User: The target is a YlxR domain-containing protein from Bacillota.

Target sequence: MARVKKIPLRMCVGCQEMHPKKEMLRVVRTPDGQILLDPTGKKSGRGAYVCRNVTCLQQAVKARRLERALGQPVSPEVLAALEAGVVS

Starting minibinder sequence: HHLNRLEQVDLAERIARELAKQGRLGDATDLLDVIEVLNEKEANFLFRQYEKYGGDKNISKVLKVFAEHKRKGTFTEEKVAERLRKVIQ

Computed backbone of the complex, before any changes:
Amino acid sequence: MARVKKIPLRMCVGCQEMHPKKEMLRVVRTPDGQILLDPTGKKSGRGAYVCRNVTCLQQAVKARRLERALGQPVSPEVLAALEAGVVS
Amino acid sequence: HHLNRLEQVDLAERIARELAKQGRLGDATDLLDVIEVLNEKEANFLFRQYEKYGGDKNISKVLKVFAEHKRKGTFTEEKVAERLRKVIQ
Repeated sequence: MARVKKIPLRMCVGCQEMHPKKEMLRVVRTPDGQILLDPTGKKSGRGAYVCRNVTCLQQAVKARRLERALGQPVSPEVLAALEAGVVS
Repeated sequence: HHLNRLEQVDLAERIARELAKQGRLGDATDLLDVIEVLNEKEANFLFRQYEKYGGDKNISKVLKVFAEHKRKGTFTEEKVAERLRKVIQ
């Protein structure tokens, strides 16, 4: 019998709904305190996920949910990379 | 009680949704990230520690310890239990 749940889900910090992990962008705070865009999803550290669309990214930024989830501010450089990631 | 892998993922998702309702999106994401890198035995151990240390109350510390030991390759139940006793005084 096939498994009911085969795809890992994460919660988008923008819309706050569960979606497949692979459909989202991951931002990570590494153990040494760096905040980086994590395109492969393989970096160690606390993660925050956002859907690959402008609406969810704008909601997350406006409500400061990336900062809250990661526990520190997100640099303008990382925000720019996220914006580029949702447009692509 | 012993949970199989599907039951573990379902339980983790329910806890994550509850954490999100509390505004704890980081903890919700940490739980789902951590459960993914644990095997079935390690995940059952996680849920025992979660319950032992007050459920949602200390989940941030529990997840941090689990993630650290998995990252370092030092994961045993004995080492994790010892570390939790120290950090959740």

All structures and effects here come from computation, not from experiment. What does L to V at position 32 of the binder do?

Expert: Computed binding goes down. L32, on the binder's second helix, rests against target R10 and M18 and makes a backbone hydrogen bond with R10. V32 keeps only the packing on R10, probably because valine is too short to reach both residues. The parent sequence keeps L32.

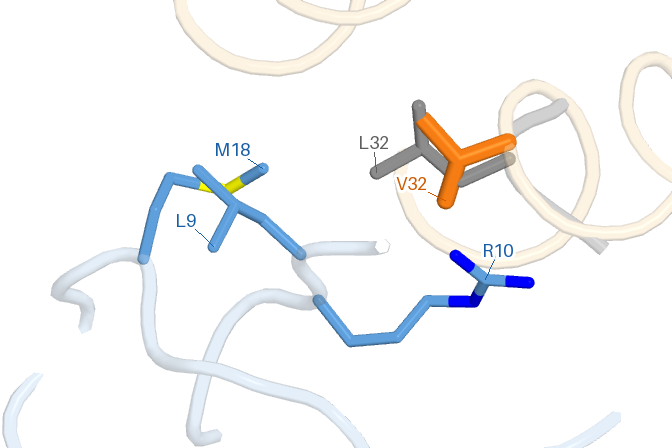
L to V at position 32, with the old side chain in gray, the new one in orange, and target L9, R10 and M18 in blue. Here and below, any dashes link polar atoms that lie close in one sampled model; only those that persist from model to model count as bonds in the text.

User: What about L to G at position 6 together with D to I at position 33?

Expert: This mutant is predicted to be very damaging and is dropped. In the parent sequence, binder L6 touches target K5, while binder D33 forms salt bridges with target R10 and R26 and a hydrogen bond with Y49. The mutant cannot be placed reliably on the target. Losing that polar network is a likely cause, though this pair does not separate the two changes.

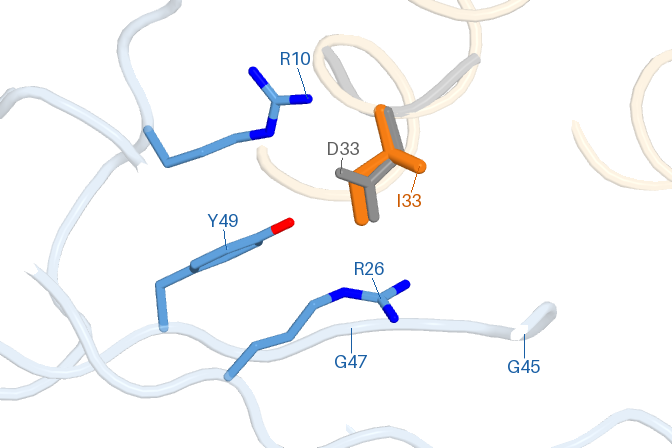
D to I at position 33, overlaid on the parent's pose, with target R10, R26, G45, G47 and Y49.

User: And E to W at position 13?

Expert: By the model, the mutant is far less likely to bind. E13, on the binder's first helix, lies against target M18, and with tryptophan no dependable bound arrangement emerges. The large ring may not fit there, or the acid may matter near this basic target. E13 stays.

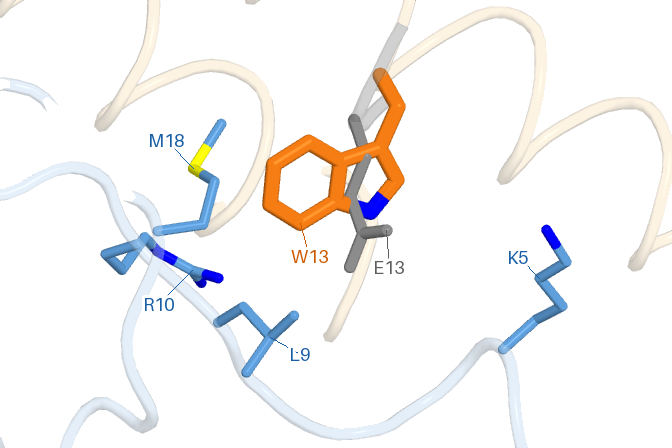
E to W at position 13, with target K5, L9, R10 and M18.

User: How does L to I at position 25 fare?

Expert: It is computed to be favorable. L25, on the binder's second helix, contacts target M11, V13 and R65, whereas I25 contacts M11 and Q16. Branching closer to the backbone may suit the surface around M11, although the contacts show no obvious reason for the gain. I25 enters the parent sequence.

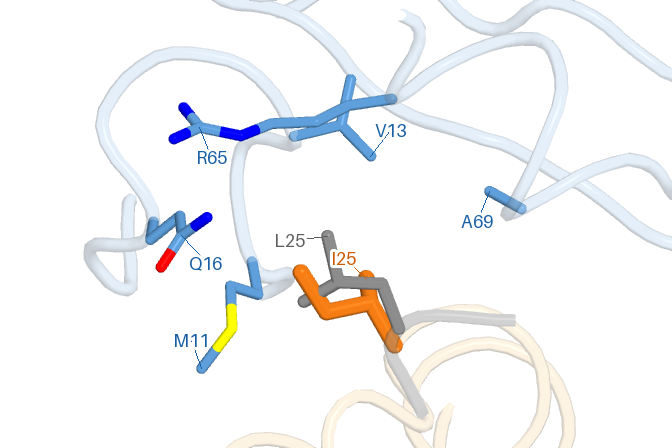
L to I at position 25, with target M11, V13, Q16, R65 and A69.

User: What happens with D to M at position 30?

Expert: Computed binding goes up, and M30 is carried forward. Binder D30, also on the second helix, packs against target R46 and forms a salt bridge with it. M30 only grazes that arginine, but binder G26 gains a backbone hydrogen bond to it. Since binder D27 already pairs with R46, the acid at position 30 may be dispensable, and removing it may let the arginine settle differently.

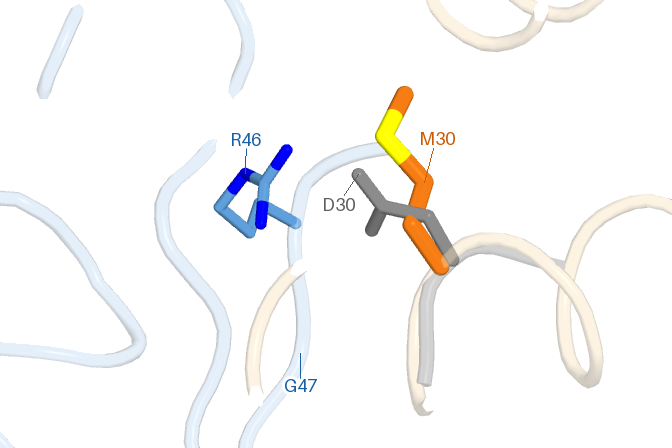
D to M at position 30, with target R46 and G47.

User: And D to M at position 33?

Expert: That is computed to be strongly unfavorable, so D33 remains. Methionine cannot reproduce the aspartate's salt bridges to target R10 and R26 or its hydrogen bond to Y49, and the model finds no convincing complex. Here the change stands alone, which suggests that this basic site needs a charged partner and that isoleucine suffers from the same problem.

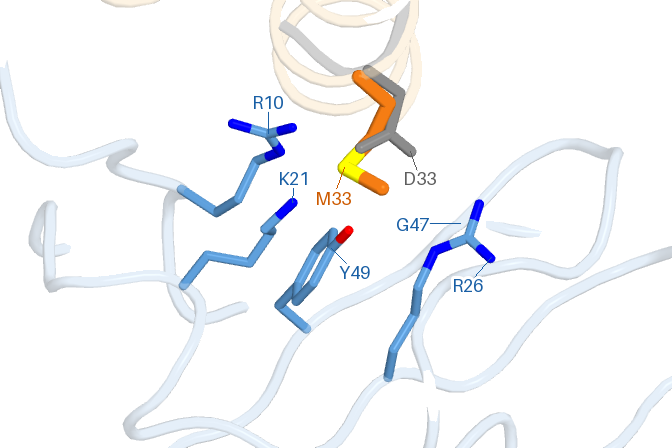
D to M at position 33, overlaid on the parent's pose, with target R10, K21, R26, G47 and Y49.

User: What does going back, I to L at position 25, do?

Expert: Computed binding is about the same. Leucine gives up target Q16, regains V13 and R65, and still touches M11. With binder M30 present, isoleucine's earlier advantage does not show, so the preference seems weak or dependent on context. The parent sequence retains I25.

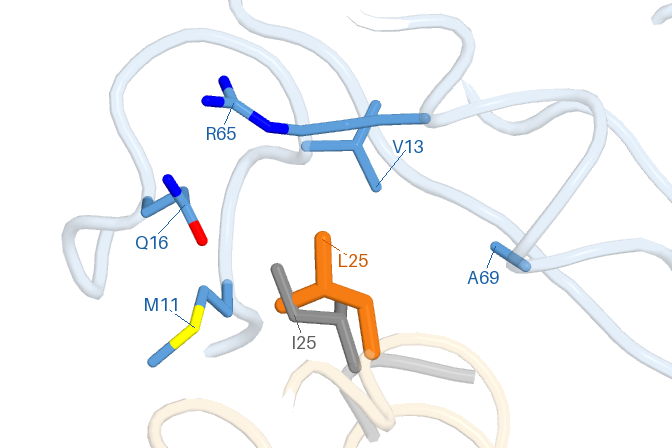
I to L at position 25, with target M11, V13, Q16, R65 and A69.

User: How about R to E at position 71?

Expert: The change is predicted to be tolerated, with no gain. R71, on the binder's fourth helix, leans on target loop residues P31 and S44, while E71 hydrogen bonds to S44 instead. One contact may compensate for the other, and the sign of the charge appears unimportant here. R71 is kept.

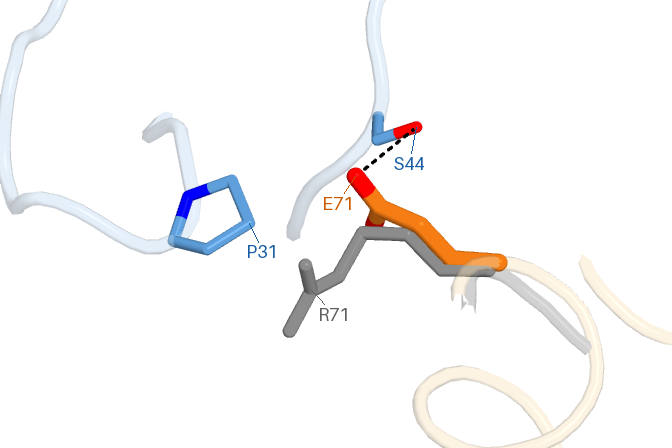
R to E at position 71, with target P31 and S44.

User: What is the effect of R to Y at position 17?

Expert: The mutant is about as likely to bind as the parent sequence, by the model. R17, on the binder's first helix, touches target M18, and Y17 covers both M18 and M11. Binder L6 also shifts from target K6 to V4. The ring's wider reach brings no evident benefit, so R17 stays.

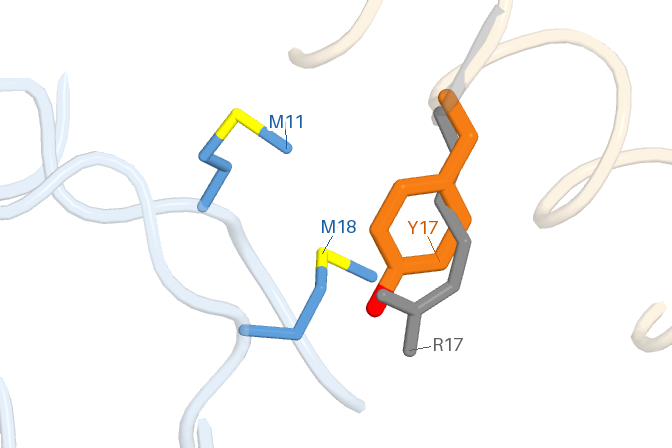
R to Y at position 17, with target M11 and M18.

User: What about I to D at position 25 plus T to N at position 29?

Expert: Together they are computed to be neutral, and neither is adopted. Binder D25 touches target V13 in place of M11 and Q16. One helical turn along, binder T29 sits against target G47 and Y49, whereas N29 contacts R10, M11 and Y49 and hydrogen bonds to the M11 backbone. That bond might offset lost hydrophobic packing, or both changes might simply matter little.

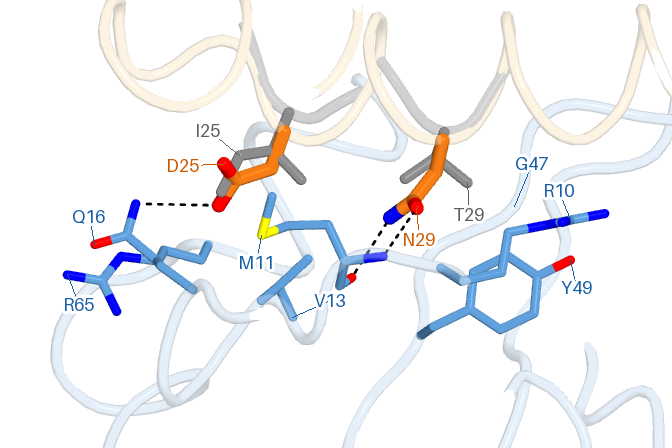
I to D at position 25 and T to N at position 29, with target R10, M11, V13, Q16, G47, Y49 and R65.

User: And T to F at position 29?

Expert: Computed binding falls sharply. The binder's small T29 fits against target strand residues G47 and Y49, and with phenylalanine the binder's placement becomes uncertain. Glycine allows a close approach to the target backbone, so there is probably room for threonine or asparagine but not for an aromatic ring. T29 is retained.

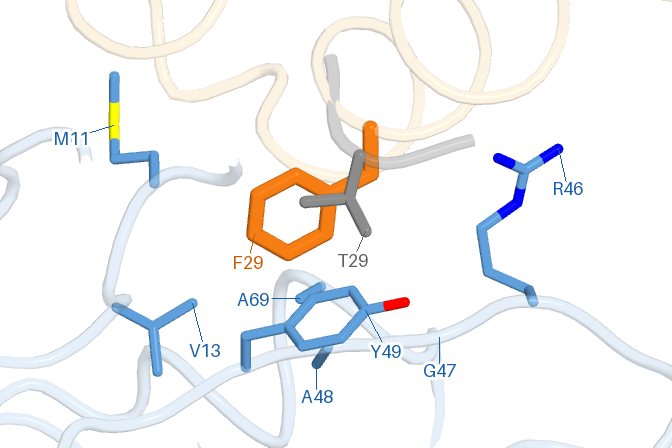
T to F at position 29, with target M11, V13, R46, G47, A48, Y49 and A69.

User: How does A to G at position 20 do alongside K to D at position 64?

Expert: The pair is predicted to be advantageous, and both changes join the parent sequence. On the binder's first helix, A20 packs against target M11, while G20 only brushes M11 and Q16. On its fourth helix, K64 has no consistent partner, but D64 forms a salt bridge with target R46.

Binder S60 also gains hydrogen bonds to R46, including a backbone one, as binder G26 loses its own, and binder I25 picks up target V13. Replacing a positive charge with a negative one near an arginine is a plausible explanation, but neither change appears alone, so the credit belongs to the pair.

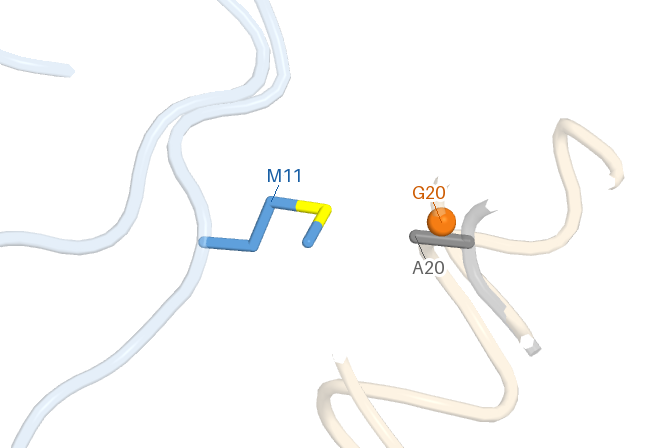
A to G at position 20, with target M11.

User: What does M to W at position 30 do?

Expert: It leaves computed binding essentially level. Binder M30 now packs against target R46. W30 touches both R46 and G45, but binder S60 loses its backbone hydrogen bond to R46. The position seems to accommodate bulk, with the gain and loss perhaps cancelling. M30 remains.

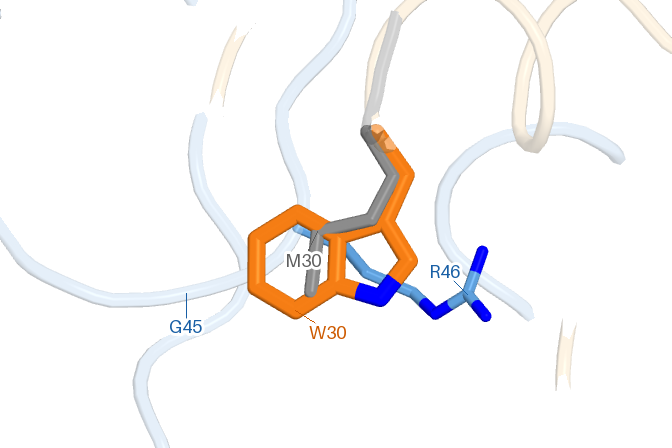
M to W at position 30, with target G45 and R46.

User: And L to D at position 6 with T to N at position 29?

Expert: This mutant is predicted to be tolerated but no better, and it is not carried forward. Binder L6 has no stable contact in the current parent sequence, and D6 only skims target V4. Binder N29 again trades target G47 for R10 and M11, including the bond to the M11 backbone, while binder D33 gains packing on target Y49. Position 6 looks peripheral.

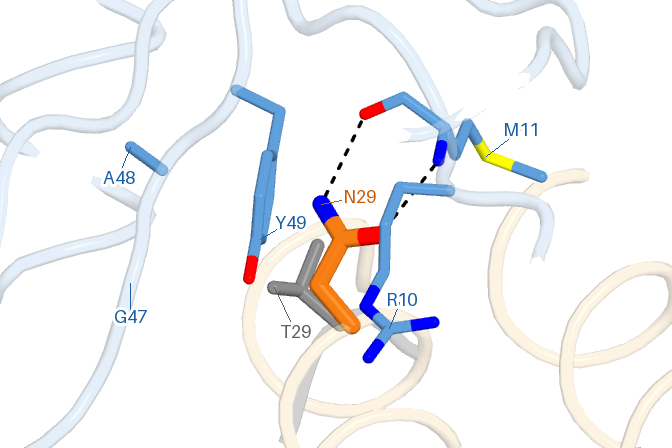
T to N at position 29, with target R10, M11, G47, A48 and Y49.

User: What about D to E at position 10?

Expert: Computed binding hardly moves. D10, on the binder's first helix, makes no lasting contact, and the longer E10 just reaches target K6. The charge is conserved and the new contact is probably too slight to matter. The binder keeps D10.

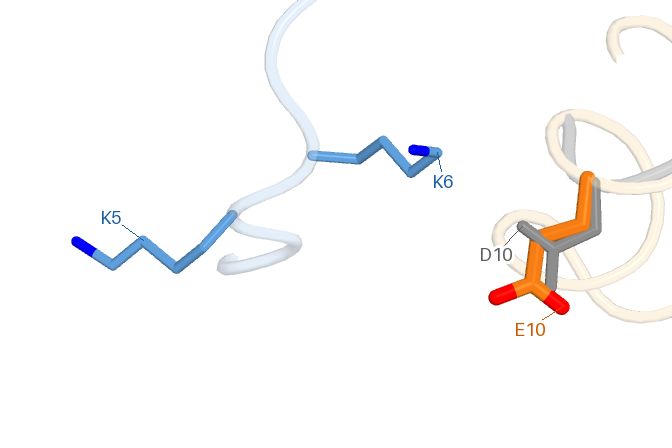
D to E at position 10, with target K5 and K6.

User: How does T to N at position 29 fare by itself?

Expert: By the model, it is neither more nor less likely to bind. Binder N29 keeps target Y49, leaves G47, adds R10 and M11, and hydrogen bonds to the M11 backbone. Binder D33 again packs against Y49. The cost of taking an amide out of water may cancel the value of the new bond. T29 stays in the parent sequence.

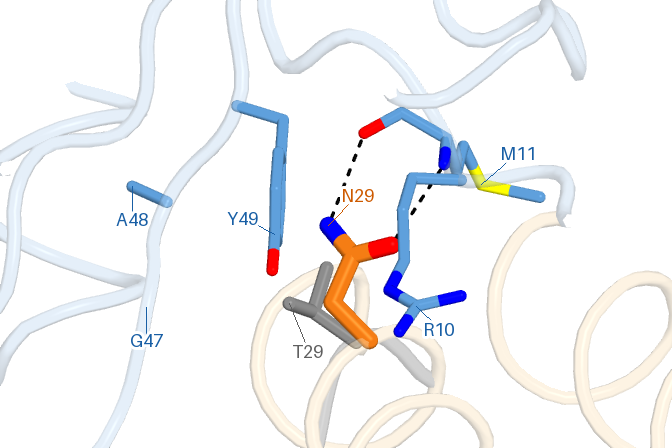
T to N at position 29, shown among target R10, M11, G47, A48 and Y49.

User: What happens with A to V at position 16 and L to Y at position 32?

Expert: The combination is computed to be unfavorable and is set aside. Binder A16 lightly touches target M11, and V16 adds a faint contact with M18. Binder Y32 still packs against target R10 and M18 but lacks leucine's backbone hydrogen bond to R10. Binder E13 and R17 also lose M18, and binder D33 loses its hydrogen bond to target Y49. The added bulk may push these neighbors out of place, though either change could be responsible.

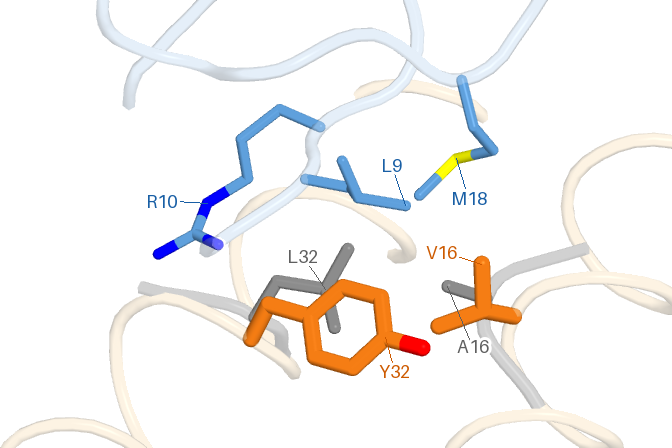
A to V at position 16 and L to Y at position 32, with target L9, R10 and M18.

User: Which sequence is best overall, and what does this target want from a binder?

Expert: The best carries A to G at position 20, L to I at position 25, D to M at position 30 and K to D at position 64. By the model, it is far more likely to bind than the starting sequence, and its interface is predicted with confidence.

Final sequence: HHLNRLEQVDLAERIARELGKQGRIGDATMLLDVIEVLNEKEANFLFRQYEKYGGDKNISKVLDVFAEHKRKGTFTEEKVAERLRKVIQ

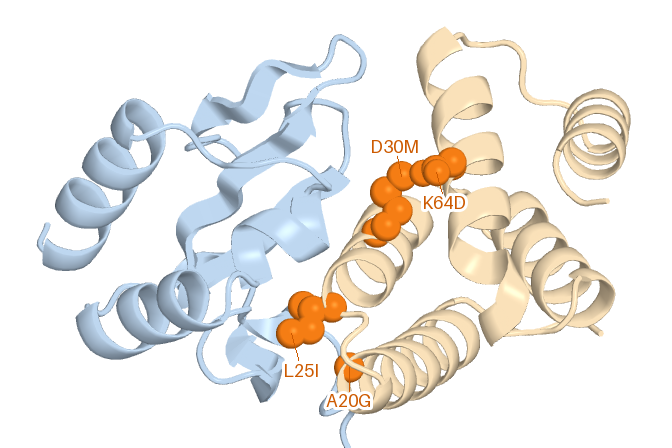
The whole final complex, with the target in pale blue, the binder in pale orange and the side chains that differ from the start as orange spheres.

The predictions favor well-placed acids facing the target's basic residues. Binder D33 has the clearest support, joining target R10, R26 and Y49. Binder E36 pairs with target R10 and K21, and binder D27, S60 and D64 surround target R46, although none of these is changed in isolation. More acid is not always better: at binder position 30, methionine is preferred to aspartate, and tryptophan does about as well as methionine.

They also favor close packing around target M11 and M18. That means leucine at binder position 32, with E13 and R17 alongside it on M18, and a compact polar residue, threonine or asparagine, at position 29 against target Y49. Isoleucine or leucine suits binder position 25, and positions 10, 17 and 71 allow some variation. The changes to avoid, by these predictions, are a hydrophobic residue at position 33, a large ring at position 13 or 29, valine at position 32, and added bulk at positions 16 and 32 together.